Our target is an NLP/P60 protein from Salinispora, or possibly one domain of it. The site we care about combines a proline-rich loop, a short strand and one face of a helix, along with neighbouring loops.

Here is the target: MGGDGGVGRPGGDPPTIPPGFTLPGHTPTPVIVAVRWALAQVGTPYVFGGDCTSPHSGGAARQCDCSSLMQKAYGAAGFQLPRTTRDQVHAGTAVSDATAIRPGDLIFIPGSEGTVARPRHVGMAIGSGLIVQAPETGDVVKTSELSAWTDRIAAIRRIVPQ

And here is our starting binder, a nanobody of 125 residues: QVQLQESGGGLVQAGGSLRLSCAASGRFSYIFYWGWYRQAPGKEREFVATINLEGSTLYADSVKGRFTISRDNAKNTVYLQMNSLKPEDTAVYYCAAFIESTDPDEGADTFKTYWGQGTQVTVSS

Numbering is sequential along each chain and follows no antibody scheme. Every structure and outcome here is computed, and none is a laboratory measurement. We compare each variant with the running best, initially the starting design.

## Variant 1: Tyr33→Arg

We begin in the binder's CDR1, where Tyr33 rests against the target's Pro18. Substituting arginine is predicted to weaken binding, so tyrosine stays. No reliable pose emerges, but an aromatic ring plausibly suits proline better than a flexible, charged chain does.

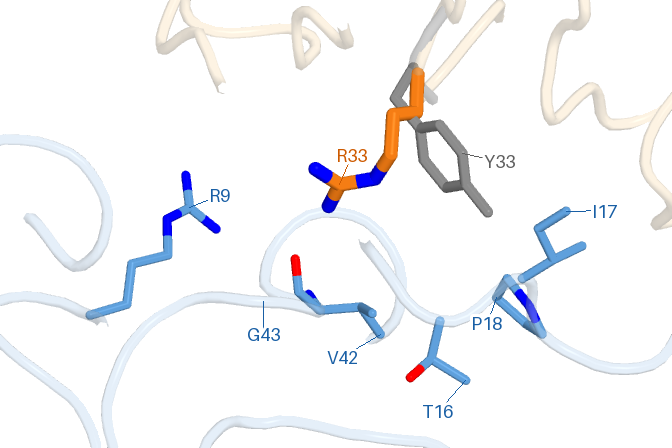
Tyr33→Arg overlaid on the earlier pose, with the old side chain gray, the new one orange, and target residues including Ile17, Pro18 and Val42 blue. The close-ups each come from a single predicted structure, whose polar contacts are dashed; the text goes by what most predictions agree on, which may be fewer bonds.

## Variant 2: Glu54→Asp

In CDR2, Glu54 touches the target's His56. With aspartate, the predicted change in binding is a large decrease, and we keep glutamate. The variant cannot be placed with confidence. Since the charge is the same, the shorter reach may be responsible.

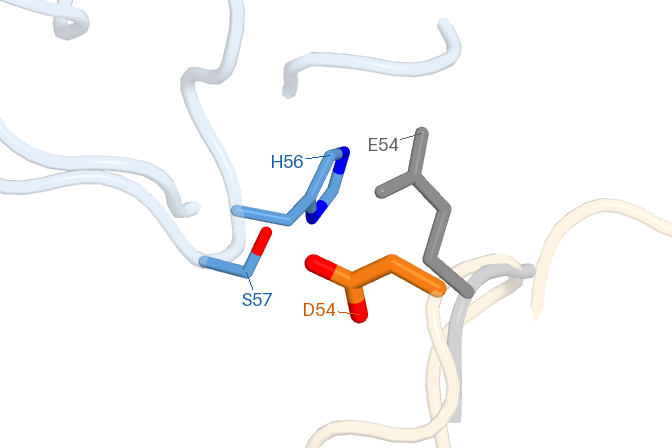
Glu54→Asp overlaid on the earlier pose, near target His56 and Ser57.

## Variant 3: Phe32→Asp

Phe32, in CDR1, lies against Arg36, Leu39 and Ala40 of the target helix. Put simply, aspartate is expected to make the binder stick far less tightly, so we set it aside. Its pose is uncertain, but burying a charge against this largely nonpolar patch is probably costly.

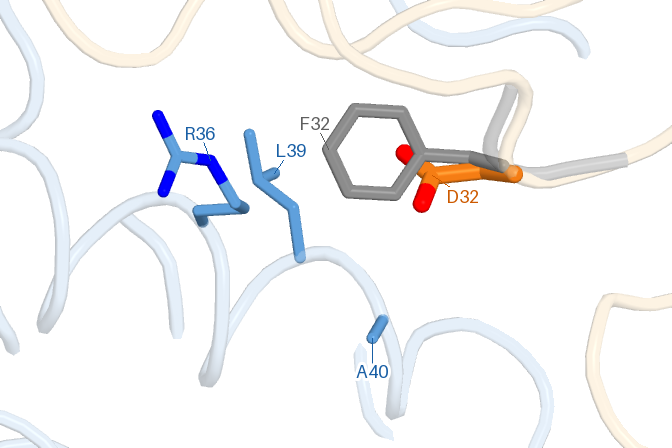
Phe32→Asp overlaid on the earlier pose, near target Arg36, Leu39 and Ala40.

## Variant 4: Phe98→Trp

From CDR3, Phe98 also meets the target's Pro18. The tryptophan variant's predicted affinity falls sharply, leaving the starting design as the running best. We have no trustworthy pose to inspect, though the larger ring may simply not fit.

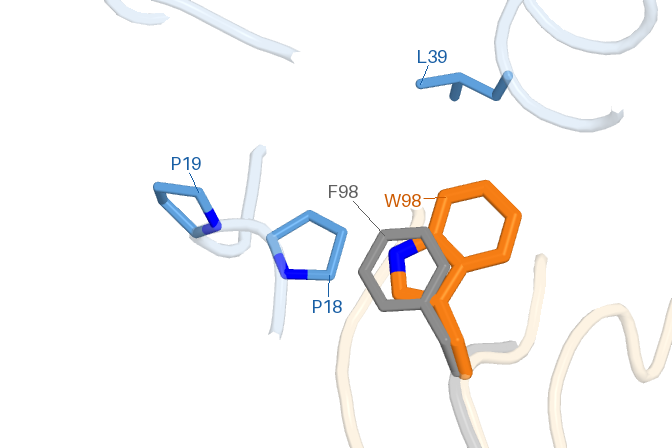
Phe98→Trp overlaid on the earlier pose, near target Pro18, Pro19 and Leu39.

## Variant 5: Asp109→Val

Asp109, in CDR3, leans on the target's Leu23, and their backbones share a hydrogen bond. Valine is predicted to strengthen binding, and this becomes the running best.

The backbone bond survives, although the packing against Leu23 goes. Elsewhere, binder Ser56 now touches target His56 and hydrogen-bonds to its backbone. Removing a charge beside a hydrophobic surface may be what helps.

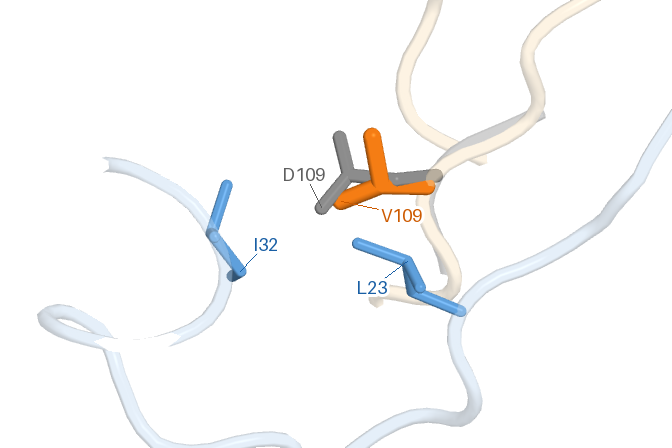
Asp109→Val with target Leu23 and Ile32.

## Variant 6: Phe98→Asp

With Val109 in place, we return to Phe98 and its contact with target Pro18. For aspartate, the computed change in binding is a decrease, so phenylalanine stays.

Asp98 forms a salt bridge with target Arg9, but the pose shifts. Despite some new contacts, binder Tyr33, Tyr37 and Glu54 lose their packing against target Pro18, Ile17 and His56, respectively. The salt bridge apparently cannot repay those losses.

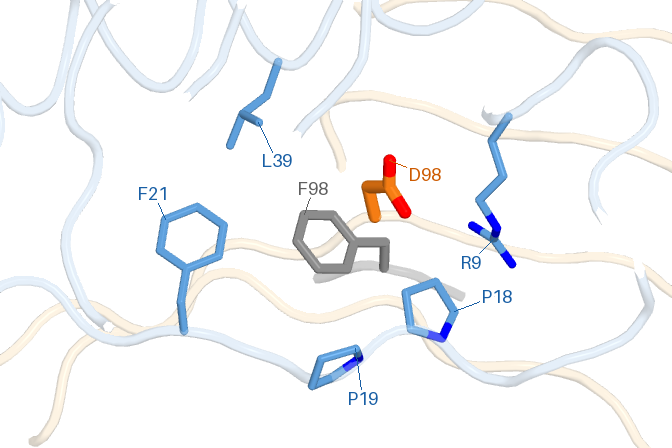
Phe98→Asp with target Arg9, Pro18, Phe21 and Leu39.

## Variant 7: Gly107→Ala

Gly107, in CDR3, only grazes the target's Gly25. In short, with alanine the binder is expected to stick about as before, and the running best stands. The contact remains marginal, so the added methyl probably has little to do.

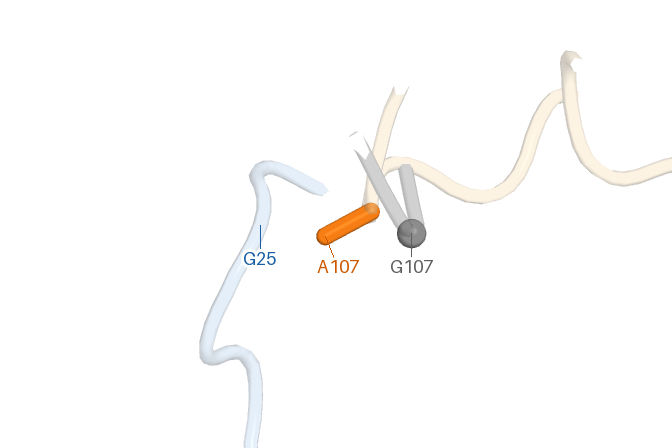
Gly107→Ala beside target Gly25.

## Variant 8: Glu100→Tyr

Glu100, in CDR3, makes a salt bridge with the target's Arg36. The tyrosine variant's modelled affinity drops steeply, and we retain glutamate.

Tyrosine still lies against Arg36 but cannot pair with its charge, and binder Tyr30 loses contact with that arginine. New hydrogen bonds to the target's proline-rich loop do not compensate, suggesting that the charge pair is important.

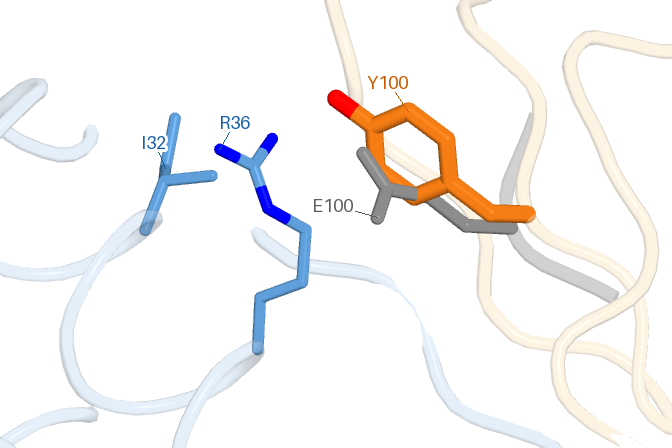
Glu100→Tyr with target Ile32 and Arg36.

## Variant 9: Phe98→His

Now histidine replaces the Phe98 ring that sits against target Pro18. This is predicted to weaken binding greatly, and it is not carried forward.

Histidine keeps the proline contact, and binder Thr113 even gains a hydrogen bond to that proline's backbone. The contacts therefore don't explain the loss, although a smaller, more polar ring may suit this spot poorly.

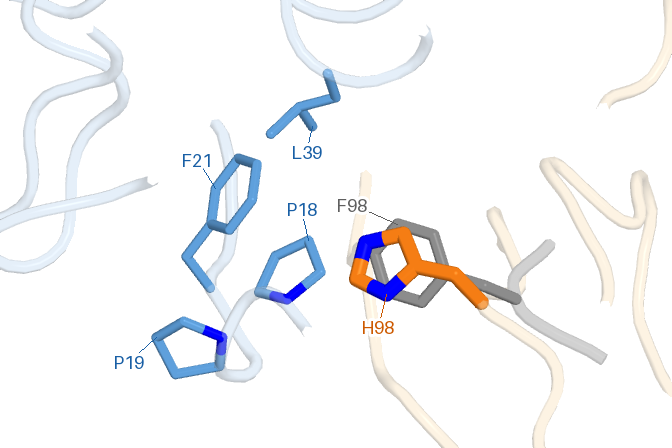
Phe98→His with target Pro18, Pro19, Phe21 and Leu39.

## Variant 10: Phe111→Val

Phe111, in CDR3, nestles among the target's Phe21, Leu23 and Leu39, with a backbone hydrogen bond to Phe21. Valine's predicted effect is a decrease in binding, so we keep the ring.

Valine preserves both interactions with Phe21 but reaches neither leucine. It seems too short to fill this hydrophobic space between strand and helix.

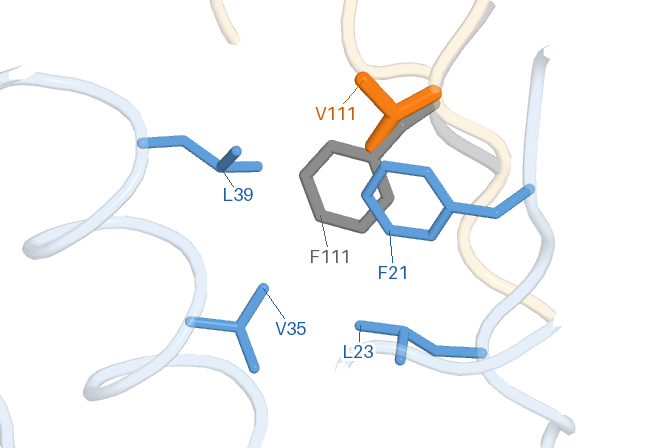
Phe111→Val with target Phe21, Leu23, Val35 and Leu39.

## Variant 11: Gly107→Thr

Back at Gly107, we have only that faint touch on target Gly25. Simply put, threonine is predicted to leave the binder's grip about the same, and glycine stays. Threonine makes fuller contact with Gly25, while binder Ser56 stops packing against target His56. Neither change appears to matter much.

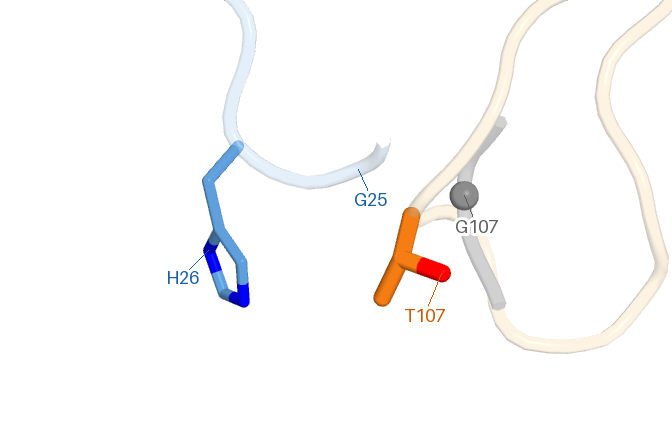
Gly107→Thr with target Gly25 and His26.

## Variant 12: Phe98→Arg

Next, arginine takes the place of Phe98 beside target Pro18. This variant's computed affinity decreases, and the running best is unchanged.

The pose shifts, with arginine touching target Val42 and hydrogen-bonding to the backbones of Leu39 and Val42. Binder Ser56 and Leu58 let go of target His56 and Pro15, respectively. As with aspartate, new polar bonds seem a poor trade for phenylalanine's fit.

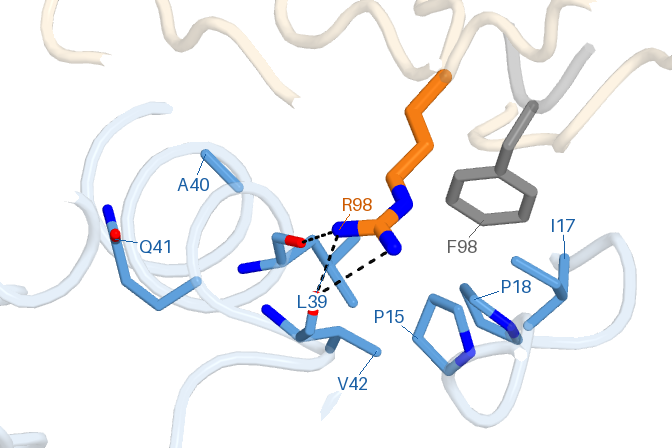
Phe98→Arg with target Pro15, Pro18, Leu39 and Val42.

## Variant 13: Glu106→Thr

Glu106, in CDR3, just brushes the target's Gly25. Threonine is predicted to strengthen binding, and it joins Val109 in the running best.

Threonine itself still hardly meets the target. Elsewhere, binder Phe111 gains contact with target Val35, while binder Ser56 loses its hold on target His56. The local contacts don't explain the gain; perhaps CDR3 settles differently.

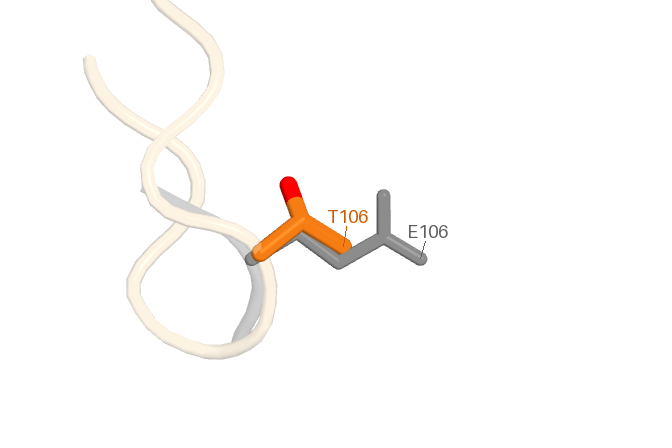
Glu106→Thr, with no target residue close enough to be drawn.

## Variant 14: Gly107→Ser

In this background, Gly107 skims the target's Pro24 and Gly25. For serine, the modelled change in binding is essentially none, so we stay with glycine. Serine rests against Gly25, but as with threonine here, that contact seems to be worth little.

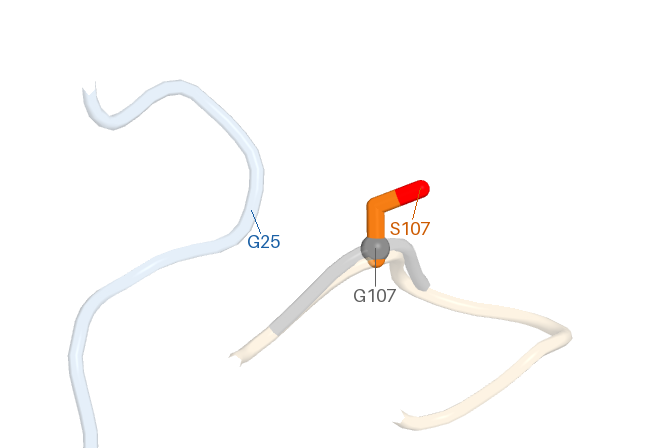
Gly107→Ser beside target Gly25.

## Variant 15: Ala108→Asp

Next door, Ala108 lightly touches the target from Thr22 through Gly25. In plain terms, the aspartate variant is expected to hold on about as tightly, and alanine remains.

Aspartate packs against Thr22 and Pro24 and hydrogen-bonds to the backbone of Gly25. The cost of stripping water from its charge may cancel those gains.

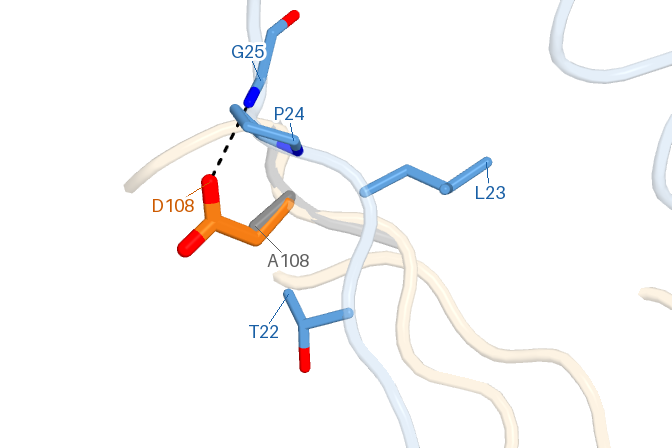
Ala108→Asp with target Thr22, Leu23, Pro24 and Gly25.

## Variant 16: Phe32→Ile

We revisit binder Phe32, against the target's Arg36, Leu39 and Ala40. The isoleucine variant's predicted affinity increases, making it the running best.

Isoleucine keeps the same partners. Binder Tyr33 now reaches target Val42, while binder Asn52 touches target His56 and hydrogen-bonds to the backbone of Ala40. Binder Glu54 and Leu58 lose their packing against target His56 and Pro15, respectively. A smaller side chain that, unlike aspartate, stays hydrophobic may let the neighbouring loops settle closer to the helix.

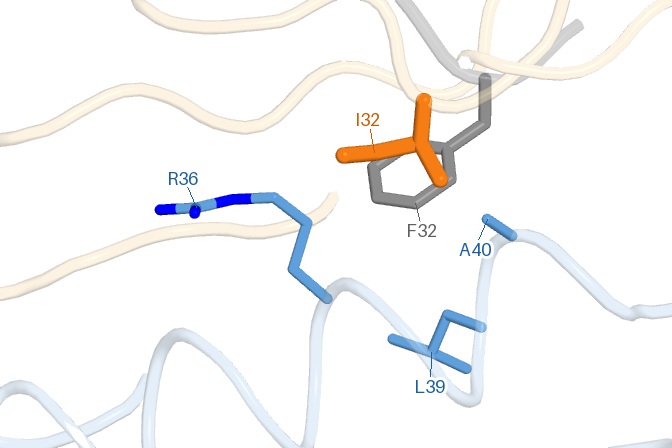
Phe32→Ile with target Arg36, Leu39 and Ala40.

## What this target wants

The best design overall carries Asp109→Val, Glu106→Thr and Phe32→Ile. It is predicted to bind far better than the start, with a confidently modelled interface.

Here is its sequence: QVQLQESGGGLVQAGGSLRLSCAASGRFSYIIYWGWYRQAPGKEREFVATINLEGSTLYADSVKGRFTISRDNAKNTVYLQMNSLKPEDTAVYYCAAFIESTDPDTGAVTFKTYWGQGTQVTVSS

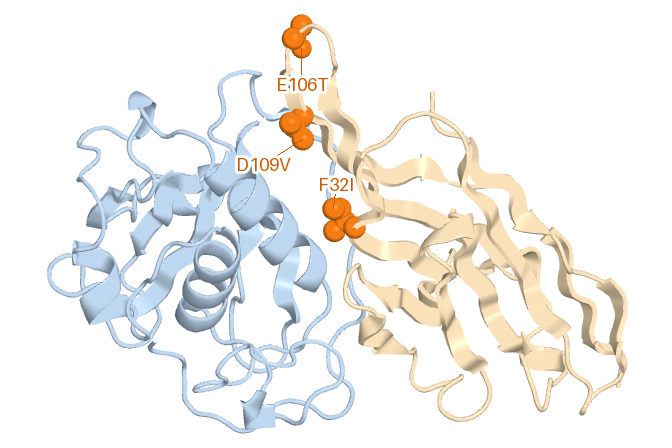
The whole final complex, with the target pale blue, the binder pale orange and the substituted side chains as orange spheres.

The predictions favor a hydrophobic centre. Binder Phe111 fills the space between the target's strand and helix, binder Ile32 sits on that helix, and binder Tyr33 and Phe98 cover target Pro18. Position 98 looks especially selective, since larger, more polar and charged replacements all fare worse. The framework's Tyr37, Phe47 and Trp115 also meet the proline-rich loop, though no variant tests them.

Around that centre, the predictions favor glutamate at binder position 100, paired with target Arg36, and glutamate over aspartate at 54, which ends up hydrogen-bonded to target Trp37. The backbones of binder residues 109 and 111 pair with the target strand. Valine at 109 and threonine at 106 outrank the acidic originals, while 107 and 108 tolerate the substitutions tried without benefit.

The predictions argue against putting charge at binder positions 32, 33 or 98, shrinking Phe111, or giving up the salt bridge to target Arg36. They favor keeping those central interactions intact, even when a substitution offers new hydrogen bonds in exchange.